# Fitting a minibinder to an acidic, partly aromatic surface

The site on this bacterial Immunity protein 30 domain-containing protein posed a problem of mixed chemistry. Glutamates and aspartates lay beside aromatic rings and a small basic patch, so a binder had to cover nonpolar surface while offering partners to the polar groups it took out of water. Every structure and outcome described here was computed, and none came from a binding measurement.

Target sequence: MNAYQRGIVVTNLDVLEGELLKAEKVLDTEYSFEKAEPSYVRCLEIISHAEHKRPQIVALITSLFSSGKLSDEPVAVLMHKLRWPEVRRWAEAELHAMENPKANGRPLEKIIAAFNDDWENKEFYQLFAAK

Starting binder, 69 residues: MSEMKKKIEEVIDELAKTYDSFGEALDKFEEFFRENRLVLTSKREEKYEKLLEERYRQYHGDRGEEREQ

Predicted complex (target, then binder):
Amino acid sequence: MNAYQRGIVVTNLDVLEGELLKAEKVLDTEYSFEKAEPSYVRCLEIISHAEHKRPQIVALITSLFSSGKLSDEPVAVLMHKLRWPEVRRWAEAELHAMENPKANGRPLEKIIAAFNDDWENKEFYQLFAAK
Amino acid sequence: MSEMKKKIEEVIDELAKTYDSFGEALDKFEEFFRENRLVLTSKREEKYEKLLEERYRQYHGDRGEEREQ
């Protein structure tokens, strides 16, 4: 079709990655649920306009997590809203494949926990308020 | 360094000094985060819990550390 999205225009995936990393920076420096939430809102808006790229969005999120650039909380927030079963299955498969899940599995367990309606952290976000 | 990081480290030091058991100091640390609407990623949580334990041992008499040379 065209190379415009690759050439001089920032793609939806590039913008999404930027917002994810912005949220991670806020978590790393401010330790605040609410200060990171604007970035999560923008992520969800981007995703809502790029649903046809869902496999690529999943690959982006899981790659950033696996490479250590993205922690569990941004993934958890997005998945509490989106409930994408392939992300849950990925987290469960990674956890099951770990050599020492007791020692190293907690981040994946936090992602998996976000798929429950009673997710512990939902109370800190306006995204999930007043249901 | 953020102001919140310094505050967390100050809270760690105060809790480690104040309580007679590590379990109680840890409970109060977790309460501090929830009361102040603070979030730790799992990596940060492990880092600070380890720091709390190290400071607890310093204040409560296990100067030789549990891991010897």

In the starting model, the loop between the binder's second and third helices lay across the site. Binder V39 paired its backbone with that of target Y31, a residue also touched by binder M4, I8, L38, L40 and Y48. Salt bridges flanked the loop, joining binder R34 to target E120 and E123, binder R37 to target E34, binder R44 to target D28, and binder E45 to target R106 and K110.

Each mutant carried one or two swaps in the binder and was compared with the parent sequence, the best design up to that point.

## The central loop

The first swap, T41N, replaced a loop threonine that rested against target S71. With T41N in place, the binder was predicted to outperform the parent sequence by a wide margin, and the swap was kept. N41 stayed against S71 and now hydrogen-bonded to it. The backbone of binder L40 also bonded to target K110, binder V39 reached target L27, and binder M1 met target T29. Asparagine carries its polar group farther out than threonine, which probably let it reach the serine and settle the surrounding loop.

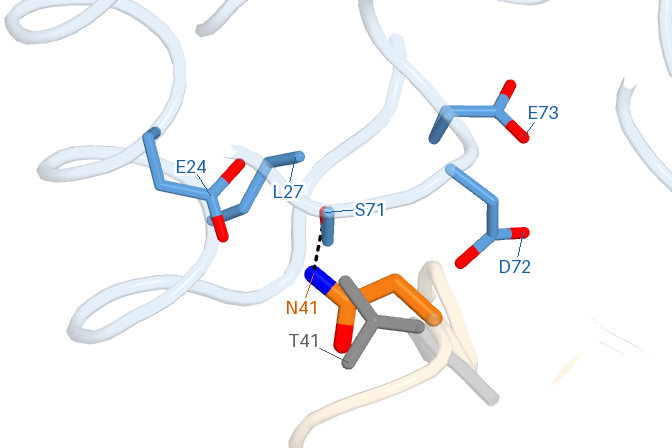
T41N near target E24, L27, S71, D72 and E73, with the old side chain in gray, the new one in orange and target residues in blue. Dashes in these pictures mark polar contacts in a single prediction; the text goes by what most predictions agree on, which may be fewer bonds.

V39G and L40G removed two adjacent loop side chains. V39 had nestled among target L27, Y31, S32, F33 and E73, while L40 had engaged target K110 through its backbone. The predicted effect on binding was strongly unfavorable, and the pair was dropped. G39 kept only the backbone bond to Y31, and the G40 backbone bonded to target S71 instead of K110. Salt bridges from binder K43 and R44 to target E24 and D28 also went. Lost valine packing and a floppier loop were both plausible causes, but the swaps were not separated.

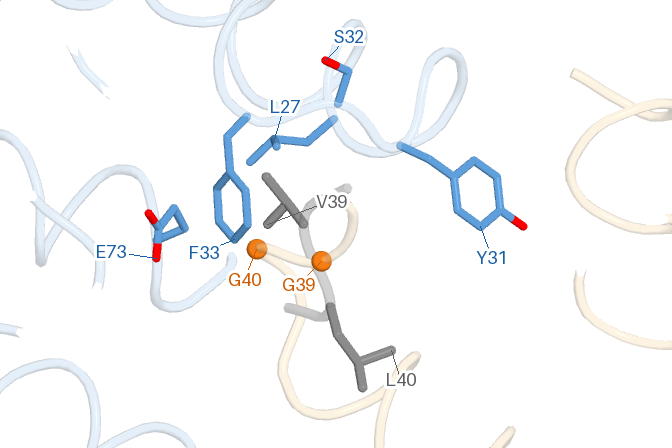
V39G and L40G beside target L27, Y31, S32, F33 and E73.

## The first and second helices

M4I changed a first-helix methionine that lay on target Y31. Under this swap, interaction with the target was expected to be favored, and I4 joined the parent sequence. The isoleucine made no steady target contact in this model, although binder K5 now leaned on Y31 and binder R44 bonded to the backbone of target L27. The shorter, branched side chain may have let the helix sit differently, but its own contacts did not explain the gain.

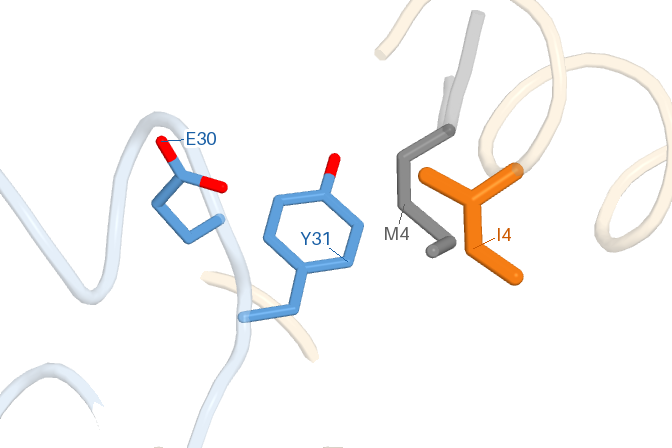
M4I with target E30 and Y31.

R34G took out a second-helix arginine that formed salt bridges with target E120 and E123, hydrogen-bonded to N121 and the E120 backbone, and lay against F124. The computed verdict was a large loss, so R34 stayed. The mutant could not be placed on the target with confidence, leaving no new contacts to read. Arginine seemed well suited to this patch of acids beside an aromatic ring, and glycine may also have weakened the helix.

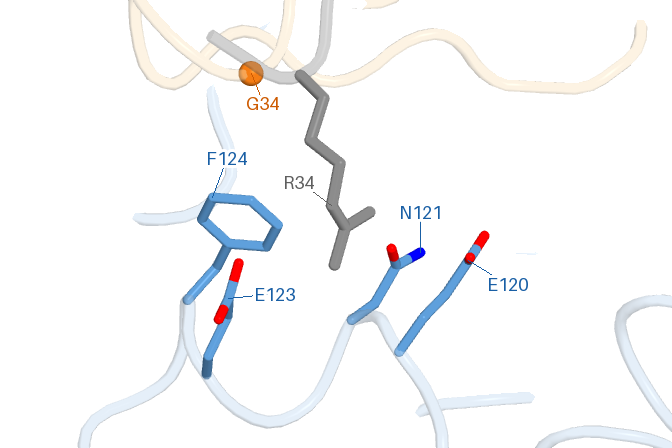
R34G with target E120, N121, E123 and F124.

## The third helix and the periphery

R44V and E68N came together. In the third helix, R44 had paired with target D28, bonded to the L27 backbone and touched Y31, whereas E68, near the binder's C terminus, had no regular partner. With both in place, the binder roughly matched the parent sequence in the prediction, and neither was adopted from this mutant. V44 retained only the Y31 contact, while binder I4 reached Y31 and binder K43 bonded to the backbone of target G68. The arginine's polar contacts appeared dispensable, or were offset by the new ones.

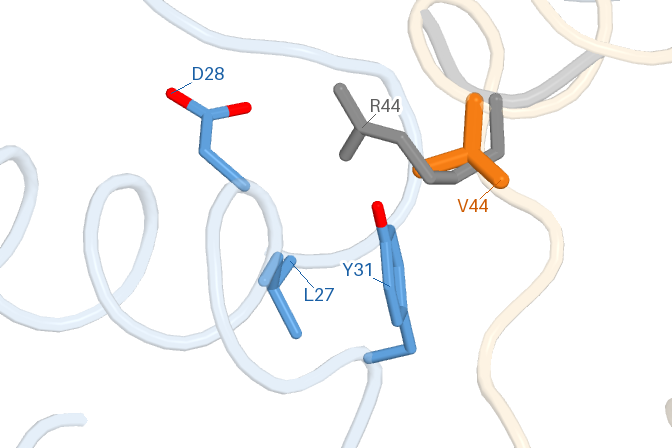
R44V with target L27, D28 and Y31.

S21N altered a loop serine that had no lasting contact with the target. Its modelled effect on binding was essentially null, and serine was retained. N21 found no partner either, so this exchange of small polar residues was probably too far from the interface to matter.

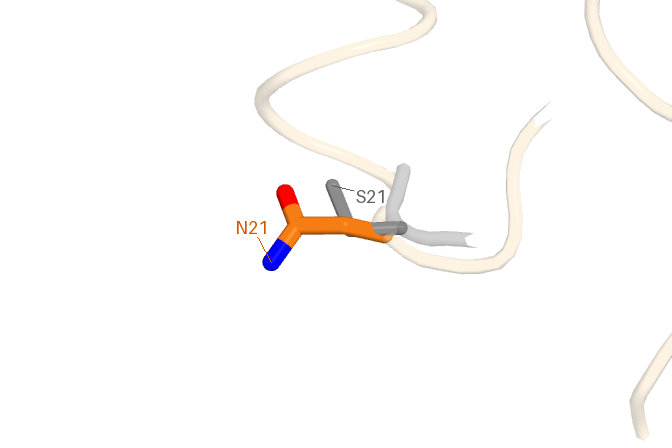
S21N, with no target residue near enough to be drawn.

M1R and E68K made both ends of the binder more positive. M1 had touched target T29, and E68 had no steady contact. Under these swaps, interaction was predicted to be disfavored, and they were discarded. Neither new residue engaged the target steadily. The central loop gained some contacts, including a bond from binder N41 to target E24, but binder V39 lost its packing against target L27 and Y31, and binder L40 its bond to target K110. That rearrangement might account for the loss, though it could not be traced to either swap.

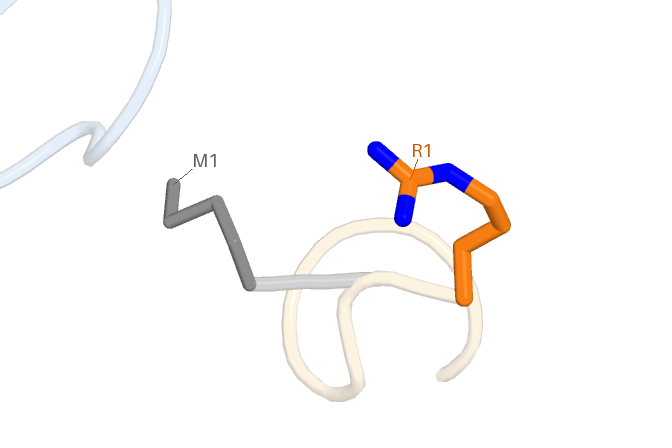
M1R, with the old binder laid onto the new pose and no target residue near enough to be drawn.

K5D was paired with R44V. Binder K5 had leaned on target Y31, and R44 still held target L27, D28 and Y31. The predicted verdict was a gain, and both swaps entered the parent sequence. D5 hydrogen-bonded to Y31 while binder Y48 gave up its own bond to that residue. Binder V44 and I4 lay against the tyrosine, and binder S42 added a bond to the backbone of target D72. Aspartate is a good acceptor for a tyrosine hydroxyl, and R44V had been neutral alongside E68N, but without K5D alone the gain belonged to the pair.

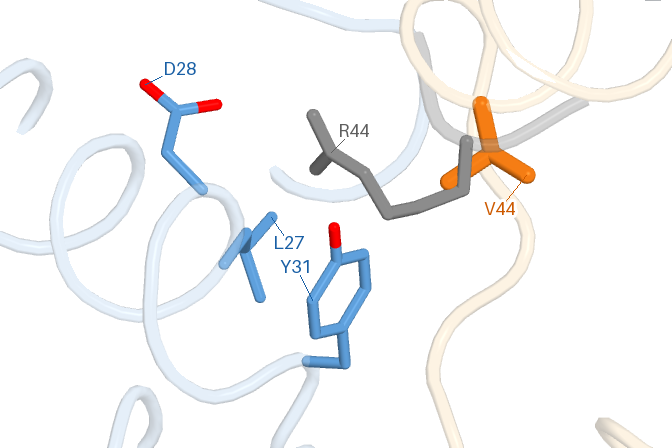
R44V beside target L27, D28 and Y31.

## The loop and its charged neighbors

V39Y put a large aromatic residue where valine had fitted among target L27, Y31, S32, F33 and E73. With V39Y in place, the binder was predicted to underperform the parent sequence, so valine stayed. Y39 kept the backbone bond to Y31 and added hydrogen bonds to target S71 and D72, but no longer packed against Y31 or S32. Binder N41 lost its hold on S71, and binder L40 its bond to target K110. The ring probably made its new contacts at its neighbors' expense.

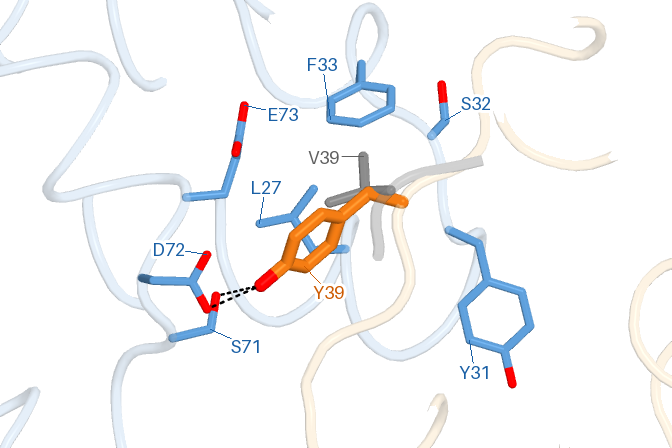
V39Y among target L27, Y31, S32, F33, S71, D72 and E73.

N41R replaced the asparagine bonded to target S71 with a long, positive side chain. The computed effect on binding was about null, and N41 remained. R41 still touched S71, but traded that hydrogen bond for one to the target's L27 backbone and salt bridges with E24 and D28. Binder V39 slipped off target S32, and binder S42 lost its bond to the backbone of target D72. Exposed salt bridges often yield little once desolvation is paid for, and here they seemed only to balance the losses.

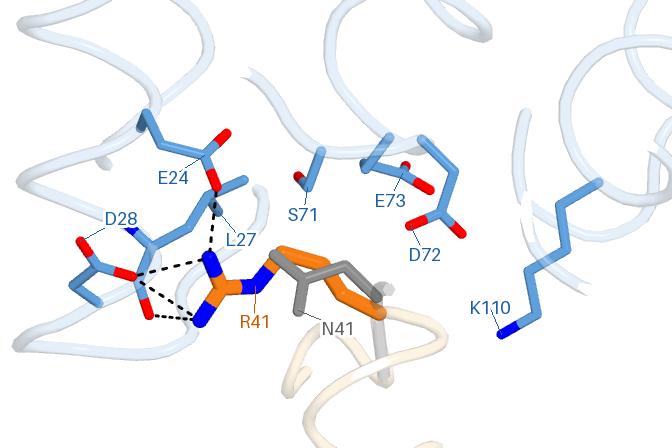
N41R with target E24, L27, D28, S71, D72, E73 and K110.

E45R reversed the charge of a third-helix glutamate that paired with target R106 and K110. Under this swap, the predicted interaction was largely unaffected, and the parent sequence stood. R45 still lay against R106, now close to two like charges. Elsewhere, binder R37 gained a salt bridge with target E34 and binder K43 bonded to the backbone of target K69, while binder L40 let go of K110. The original ion pairs may have been worth little, or the rearrangement may have compensated.

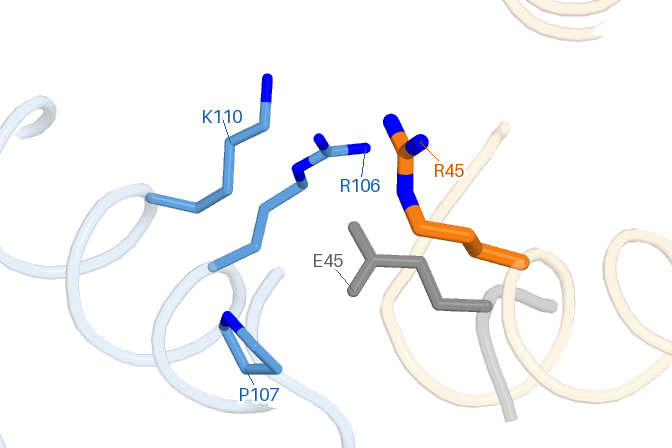
E45R with target R106, P107 and K110.

V39F brought a ring without a hydroxyl into the valine's niche among target L27, Y31, S32, F33 and E73. The modelled verdict was a large loss, and the swap was rejected. F39 kept the backbone bond and most of the packing, exchanging target S32 for S71. However, binder L40, N41 and S42 lost hydrogen bonds to target K110, S71 and D72, respectively. Both aromatic swaps thus appeared to crowd the loop, with tyrosine's own hydrogen bonds perhaps softening the cost.

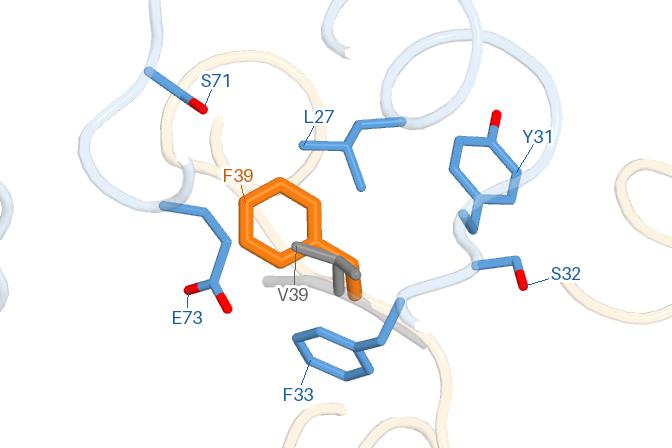
V39F among target L27, Y31, S32, F33, S71 and E73.

## Around target Y31

D5M and L38T changed two binder residues at target Y31, where D5 had supplied a hydrogen bond and L38 a nonpolar contact. Their predicted effect on binding was strongly unfavorable, and neither was kept. No reliable bound arrangement emerged. Methionine is a poor substitute for a carboxylate acceptor, and threonine offers less nonpolar surface than leucine, so either or both could have loosened the grip on the tyrosine.

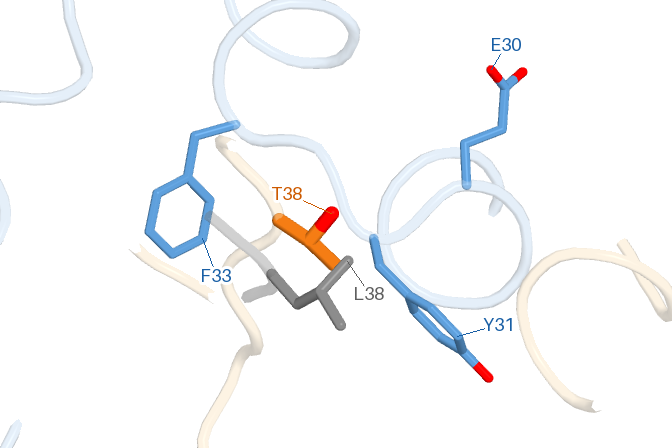
L38T with target E30, Y31 and F33.

I4T placed a smaller, more polar residue where isoleucine touched target Y31. With I4T in place, the binder was computed to be about level with the parent sequence, which kept I4. T4 lay against Y31 too. Both residues branch at the beta carbon, suggesting that compact shape counted for more here than hydrophobicity.

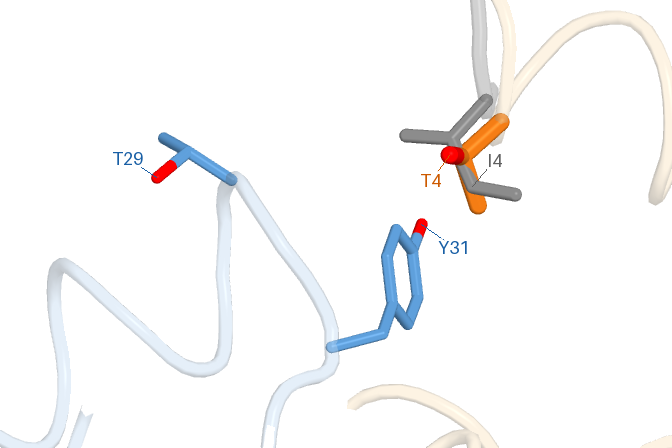
I4T with target T29 and Y31.

## Target S71, D72 and the E120 patch

N41F exchanged the amide that bonded to target S71 for a nonpolar ring. Under this swap, interaction was expected to be strongly disfavored, and asparagine stayed. F41 left S71 for target L27 and Y31, while binder S42 lost its bond to the backbone of target D72 and binder K43 its packing against target E24. Given the results with threonine, asparagine and arginine, this position seemed to need a polar group that could reach a hydrogen-bonding partner.

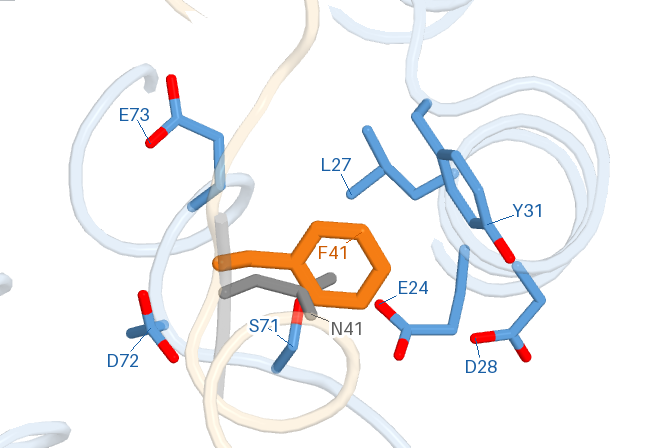
N41F with target E24, L27, D28, Y31, S71, D72 and E73.

R34N and S42T altered two polar contact points. Binder R34 had engaged target E120, N121, E123 and F124, while S42, at the start of the third helix, had bonded to target D72 through both backbone and side chain and touched P107. The predicted verdict was a large loss, and the pair was dropped. The complex was too uncertain for contacts to be assigned. Losing arginine's charge and reach would fit the R34G result, but threonine's extra methyl group might also have disturbed the fit at D72.

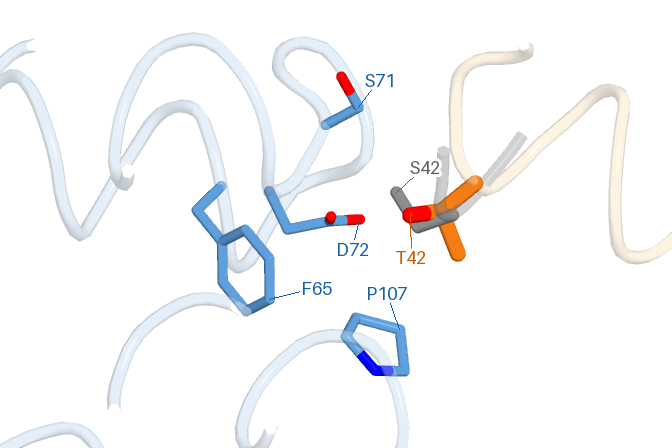
S42T with target F65, S71, D72 and P107.

## The whole interface

The best design carried M4I, K5D, T41N and R44V. It was predicted to bind far better than the starting binder, and its interface was modelled with confidence.

Final binder: MSEIDKKIEEVIDELAKTYDSFGEALDKFEEFFRENRLVLNSKVEEKYEKLLEERYRQYHGDRGEEREQ

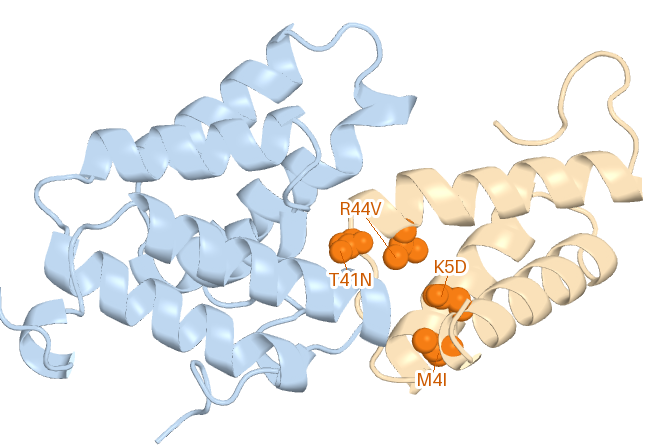
The whole final complex, with the target in pale blue, the binder in pale orange and side chains that differ from the start as orange spheres.

The predictions favored a closely fitted loop, with valine at binder position 39 pairing its backbone with target Y31 and packing beside L27 and F33. Binder position 41 did best with a polar side chain of sufficient reach, either asparagine bonding to target S71 or arginine reaching nearby acids. Arginine was favored at binder position 34, facing target E120, E123 and F124. Around target Y31, the preferred binder combined a compact branched residue at 4, aspartate at 5, leucine at 38 and valine at 44, although the last three, like S42 opposite target D72, were changed only in pairs.

Binder positions 21 and 45 tolerated the swaps tried, and extra salt bridges did not by themselves bring a predicted gain. The models argued against aromatic rings at 39 or 41, paired glycines at 39 and 40, added positive charge at both termini, giving up D5 and L38 together, and removing the arginine at 34.